Student: The target is the bacterial MbtH protein: MFDDDQATYVVVVNHEEQYSIWPAHRELPAGWRSDGTTGTRNECLDHIEQVWIDMRPLSLRRRMADAA

The starting nanobody, numbered sequentially along its chain, is: QVQLVESGGGSVQAGGSLRLSCAASGSTLRDYAVGWFRQAPGKEREGVAALLPRMRATYYANSVKGRFTVSLDNAKNTVYLQMNSLKPEDTALYYCAASDFLFSEVLSPSVYNYWGQGTQVTVSA

Predicted structure:
């Protein structure tokens, strides 16, 4: 439901430090873990905006740091 | 529930331009991953461009970088694909898609759960 603003979501993150949201009642998809943040859709998106600064996959970021 | 309706397809000569539109109803696309995909006959559906409006991020397939631009008009709840310098290999059925949950791999069709019916783009040599 796109516009159920009472629904609860969890912020999830994968091993590449990329972010998504997920319905709080559903089993997490493979490869994703909770980052500890729950709330409304908007609260979860606000959190992602604050923490997902460098949107490059982690593996790329590490390769570039190793080359420096 | 979101419903997506594409428009703006048609026939053009190589080198020409078209702008595709995808009007959404039922929800505001600002909070979603939004993508454009295309499928030529006998080929798999492939990602062309995508947008994460809240994160102000855009993504493009290498084959269209510099020629195509994706954008969102929040007031009209409509996403656009501006296609310039069109080539015959751009000929395909173009789809708009939205994802309410997954924001990684946004050029992959597998992350999208809402799809339009498509609009045909045909580019003559």
């Amino acid at each position: 439901m796109f516009d159920d603003d009472q629904a609860t979501y969890v912020v999830v993150v994968n091993h590449e430090e990329q972010y998504s949201i997920w319905p709080a009642h559903r089993e997490l998809p493979a490869g994703w873990r909770s980052d500890g943040t729950t709330g409304t859709r908007n609260e979860c998106l606000d959190h992602i905006e604050q923490v997902w600064i460098d949107m490059r996959p982690l593996s790329l970021r590490r390769r570039m740091a190793d080359a420096a | 529930q979101v419903q997506l309706v594409e428009s703006g397809g048609g026939s053009v000569q190589a080198g020409g331009s078209l702008r595709l539109s995808c009007a959404a109803s039922g929800s505001t696309l600002r909070d979603y991953a939004v993508g454009w995909f295309r499928q030529a006959p006998g080929k798999e559906r492939e990602g062309v461009a995508a947008l994460l409006p809240r994160m102000r991020a855009t993504y493009y397939a290498n084959s269209v970088k510099g020629r195509f631009t994706v954008s969102l008009d929040n007031a009209k709840n409509t996403v656009y694909l501006q296609m310039n310098s069109l080539k015959p290999e751009d000929t395909a059925l173009y789809y708009c898609a939205a994802s309410d949950f997954l924001f990684s791999e946004v050029l992959s069709p597998s992350v999208y759960n809402y799809w339009g019916q498509g609009t045909q783009v045909t580019v003559s040599a």

Tutor: Every structure and binding outcome here is a computational prediction rather than a measurement.

Student: What does D100A do in the binder's CDR3?

Tutor: It is predicted to improve binding, and becomes the current lead. The hydrogen bond to target Arg41 comes from the binder's backbone, so alanine keeps it. Binder Phe101 also gains contact with target Ile21, and binder Tyr114 a hydrogen bond to target Asp3. Removing a negative charge near Asp3 may explain the benefit.

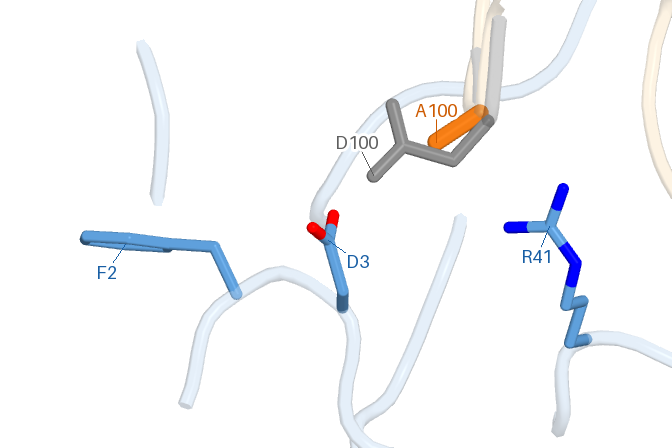
D100A with target Phe2, Asp3 and Arg41; close-ups show the old side chain in gray, the new in orange and target residues in blue. The close-ups each come from a single predicted structure, whose polar contacts are dashed; the text counts only contacts that most of the models share.

Student: And Y114F, further along CDR3?

Tutor: Predicted binding is about the same, so the lead stays. Without the hydroxyl, the hydrogen bond to target Asp3 disappears and the ring only grazes that residue. Binder Phe103 also loses contact with target Tyr19. Neither interaction seems essential.

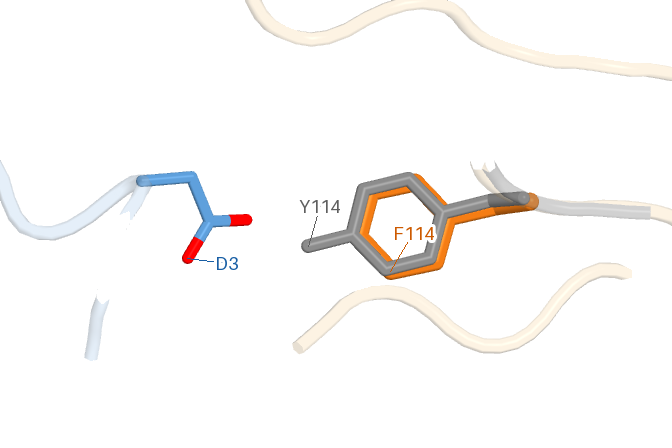
Y114F with target Asp3.

Student: What about L52F in CDR2?

Tutor: No real change in affinity is expected, and leucine stays. It rests against target Trp52, whereas phenylalanine only brushes target Leu45, Trp52 and Met55. The binder's own Met55 gains contact with target Glu49 and Trp52, while binder Phe103 loses Tyr19. These shifts may cancel out.

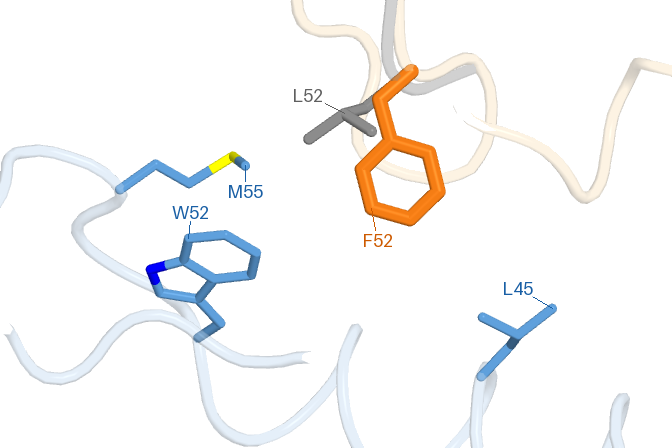
L52F with target Leu45, Trp52 and Met55.

Student: How does Y114T fare?

Tutor: The predicted effect is neutral, leaving the lead unchanged. Tyrosine lies against target Asp3 and hydrogen-bonds to it, while the shorter threonine makes no lasting target contact. Even the ring appears dispensable.

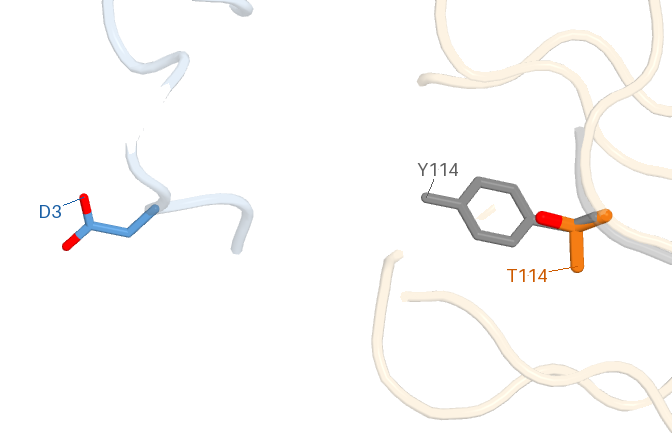
Y114T with target Asp3.

Student: What happens with R54D in CDR2, together with Y114G?

Tutor: The pair is predicted to impair binding severely and is dropped. The variant has no reliable placement on the target. In the lead, binder Arg54 forms salt bridges with target Asp46 and Glu49, hydrogen-bonds to Asn42 and lies against Leu45. Aspartate would bring a negative charge to this acidic helix. That is the likelier cause, since position 114 tolerates other changes, but neither substitution is tested alone.

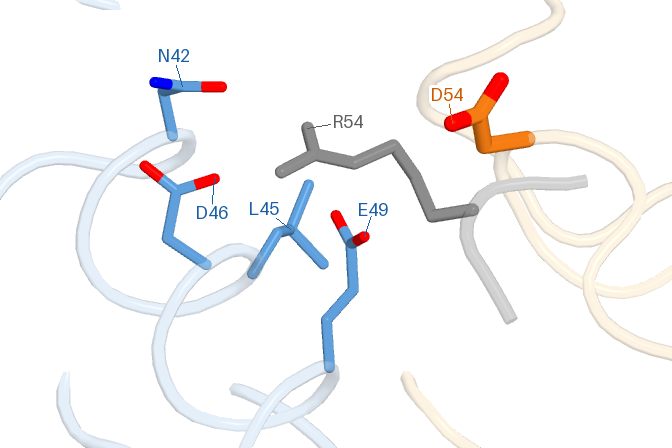
R54D, overlaid on the lead's pose, with target Asn42, Leu45, Asp46 and Glu49.

Student: And R54N with F103E in CDR3?

Tutor: This variant is expected to reduce affinity sharply, so it is set aside. Its binding position is uncertain. Asparagine cannot form arginine's salt bridges. Binder Phe103 normally nestles among target Tyr19, Ser20, Ile21, Leu45 and Ile48, with its backbone hydrogen-bonded to Ser20, and glutamate would put a charge into that largely hydrophobic site. Either change could be responsible, or both.

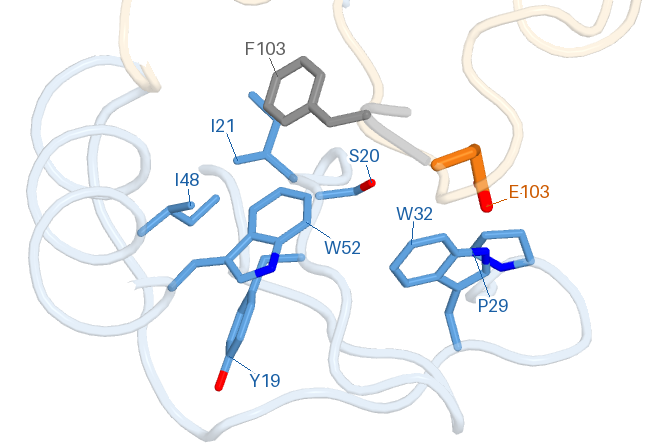
F103E, overlaid on the lead's pose, with target Tyr19, Ser20, Ile21, Pro29, Trp32, Ile48 and Trp52.

Student: What does L102I do in CDR3?

Tutor: It is expected to enhance affinity, and joins D100A in the current lead. Both leucine and isoleucine sit against target Trp22 and Trp32, whose rings suit a hydrophobic partner. The contacts do not explain the gain, though branching closer to the backbone might improve the fit or steady the loop.

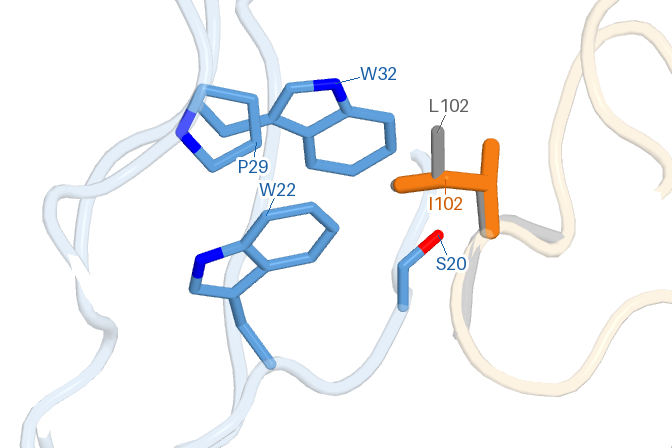
L102I with target Ser20, Trp22, Pro29 and Trp32.

Student: How about M55R in the binder's CDR2?

Tutor: Predicted binding holds level, and the substitution is not kept. Methionine touches target Ile48 and Met55. Arginine retains the Met55 contact, trades Ile48 for Glu49 and hydrogen-bonds to the backbone of target Trp52. Meanwhile, binder Leu52 loses its contact with Trp52, so polar gains may offset hydrophobic losses.

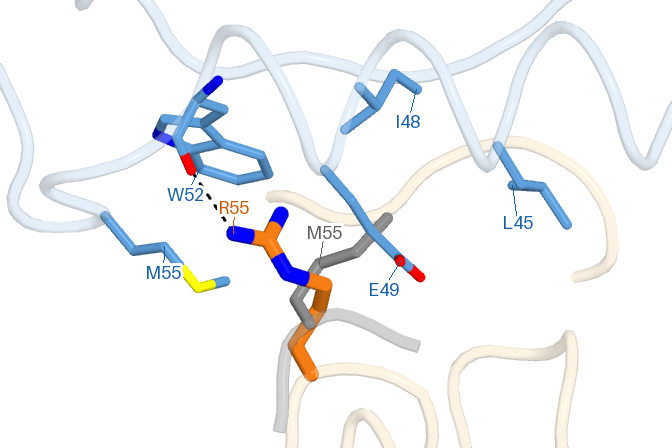
M55R with target Leu45, Ile48, Glu49, Trp52 and Met55.

Student: What does D31G do in CDR1?

Tutor: Expected affinity is essentially unchanged, so aspartate remains. Glycine gives up the contact with target Leu45 but preserves the backbone hydrogen bond to target Arg41. The backbone of binder Gln1 also picks up a bond to target Asp3. The side chain at 31 seems to contribute little.

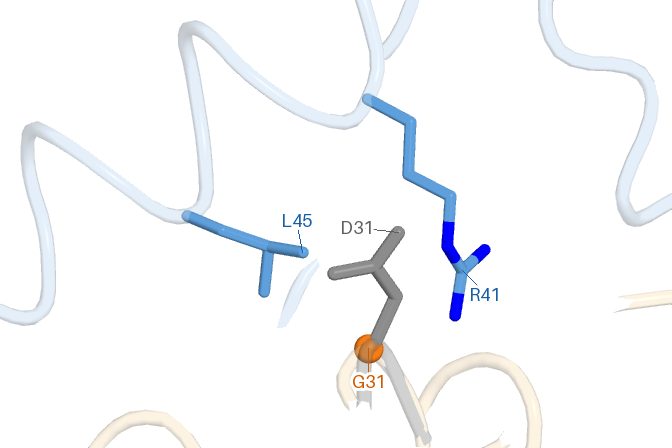
D31G with target Arg41 and Leu45.

Student: And Y114D?

Tutor: The predicted effect is neutral, and tyrosine stays. Its hydrogen bond to target Asp3 is lost, and aspartate finds no stable target contact. It is probably too short for its charge to matter here.

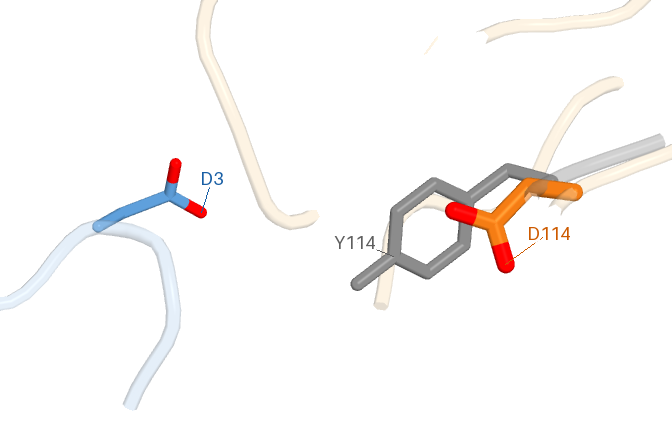
Y114D with target Asp3.

Student: What about F101H in CDR3?

Tutor: The predicted effect is negative, so the lead keeps phenylalanine. Histidine preserves the backbone-to-backbone hydrogen bond with target Ile21 and still touches Ile21, Trp22 and Pro23, but loses target Tyr9. A smaller, more polar ring probably fills this hydrophobic patch less well.

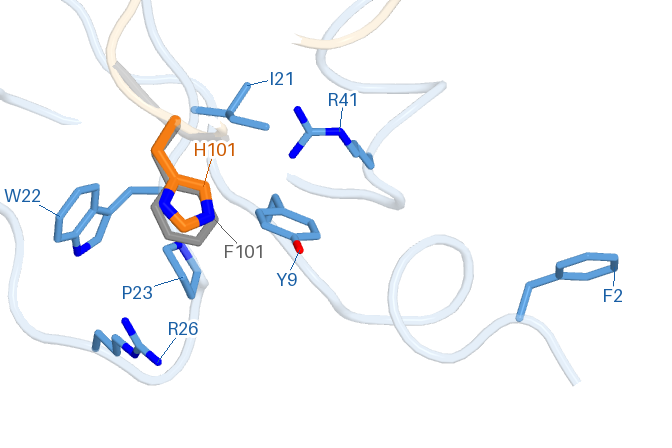
F101H with target Phe2, Tyr9, Ile21, Trp22, Pro23, Arg26 and Arg41.

Student: How does Y32F fare in CDR1?

Tutor: It makes little difference to predicted binding and is not adopted. Binder Tyr32 hydrogen-bonds to target Asp3 and leans on target Arg41, while phenylalanine only skims both. Binder Ser27 gains a hydrogen bond to Asp3, which may compensate.

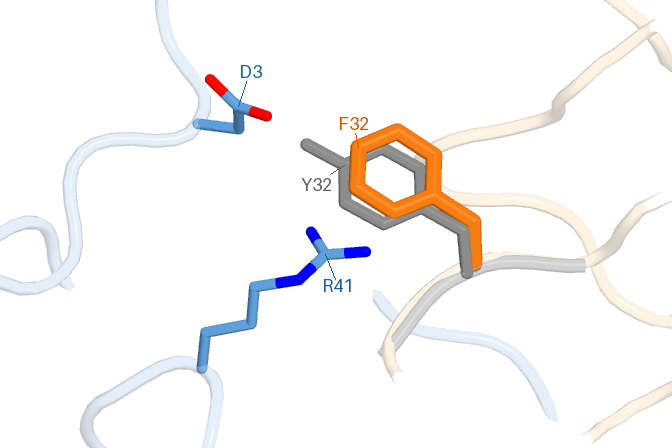
Y32F with target Asp3 and Arg41.

Student: What happens with M55Y in CDR2 and S99A in CDR3?

Tutor: Together they are predicted to improve binding, and both enter the current lead. Binder Tyr55 keeps methionine's contacts with target Ile48 and Met55, adds Glu49, and hydrogen-bonds to the backbone of target Leu45. A ring with a hydroxyl plausibly suits this mixed surface. Binder position 99 has no persistent target contact before or after.

Elsewhere, binder Ala100 now touches target Asp3, and binder Asn113 and Tyr114 reach target Phe2. Binder Arg54 no longer lies against Glu49, though their salt bridge remains, and binder Phe103 loses contact with target Ile21. Alanine at 99 could be reshaping the loop, so neither substitution can take sole credit.

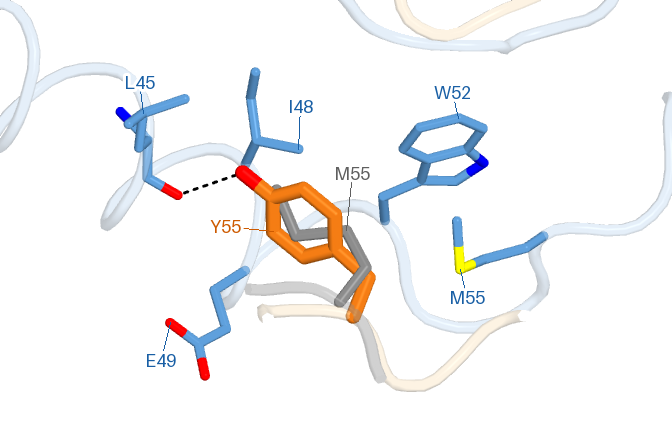
M55Y with target Leu45, Ile48, Glu49, Trp52 and Met55.

Student: And F103M?

Tutor: It is expected to reduce affinity greatly, and is discarded. No dependable binding arrangement emerges. In the lead, binder Phe103 fits against target Ser20, Leu45 and Ile48, with a backbone hydrogen bond to Ser20. Methionine is also hydrophobic but flexible, which suggests the site needs the ring's flat, rigid shape.

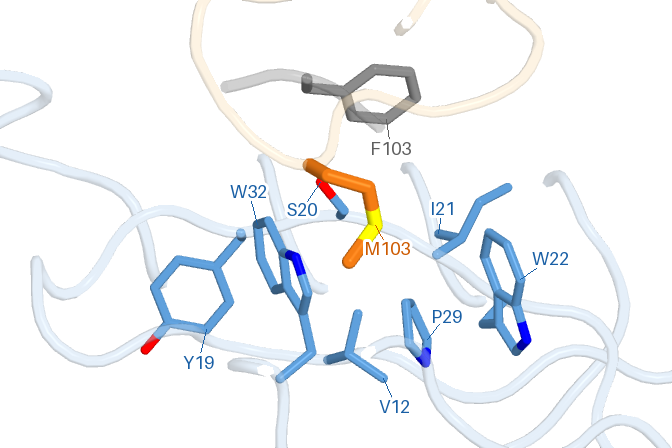
F103M, overlaid on the lead's pose, with target Val12, Tyr19, Ser20, Ile21, Trp22, Pro29 and Trp32.

Student: What about Y32F combined with R54K?

Tutor: The predicted effect is strongly negative, so the lead stands. The variant cannot be placed with confidence. Phenylalanine lacks the hydroxyl that bonds to target Asp3, though that was tolerated in an earlier lead. Suspicion therefore falls on lysine, without proof. It keeps the positive charge but lacks arginine's broad guanidinium group, which may be needed to engage target Asn42, Asp46 and Glu49 together.

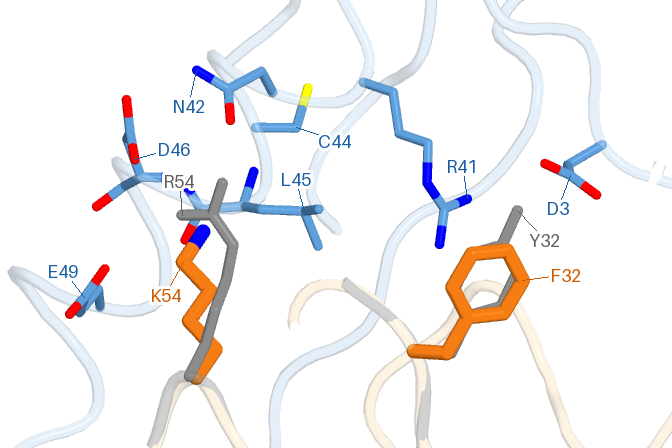
R54K and Y32F, overlaid on the lead's pose, with target Asp3, Arg41, Asn42, Cys44, Leu45, Asp46 and Glu49.

Student: What does F103R do?

Tutor: It is predicted to impair binding drastically and is not retained. No convincing complex emerges to show new contacts. Arginine would replace the ring beside target Leu45 and Ile48 with a flexible, charged chain that is probably costly to bury.

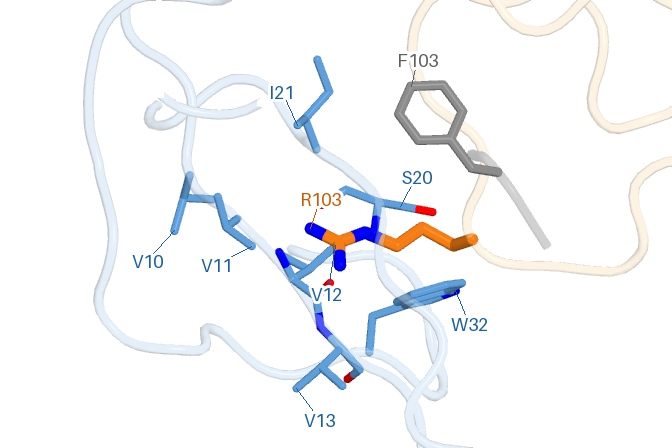
F103R, overlaid on the lead's pose, with target Val10, Val11, Val12, Val13, Ser20, Ile21 and Trp32.

Student: Which design comes out best overall?

Tutor: The one carrying M55Y, S99A, D100A and L102I. It is predicted to bind far better than the starting nanobody, with a confidently modelled interface. Its sequence is: QVQLVESGGGSVQAGGSLRLSCAASGSTLRDYAVGWFRQAPGKEREGVAALLPRYRATYYANSVKGRFTVSLDNAKNTVYLQMNSLKPEDTALYYCAAAAFIFSEVLSPSVYNYWGQGTQVTVSA

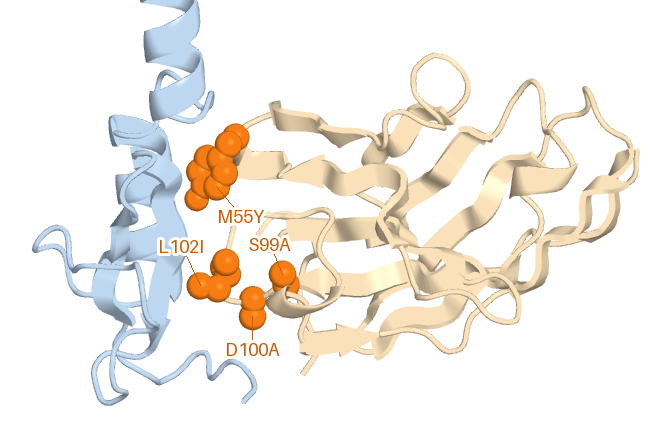
The final complex, with the target in pale blue, the binder in pale orange and side chains that differ from the start as orange spheres.

Student: So what does this target want from a binder?

Tutor: The predictions favor a hydrophobic CDR3 core: alanine at 100, phenylalanine at 101 against target Tyr9, Trp22 and Pro23, isoleucine at 102 against target Trp22 and Trp32, and phenylalanine at 103 against target Leu45 and Ile48. Backbone hydrogen bonds tie this stretch to target Ser20, Ile21 and Arg41.

In CDR2, they favor arginine at 54 facing target Asp46 and Glu49, although it is never changed alone, and tyrosine at 55 when paired with alanine at 99. Binder positions 31, 32, 52 and 114 tolerate the single substitutions tried, without gain. The predictions argue against aspartate at 100, histidine at 101, and replacing Phe103 or Arg54, even with a side chain of similar hydrophobicity or charge.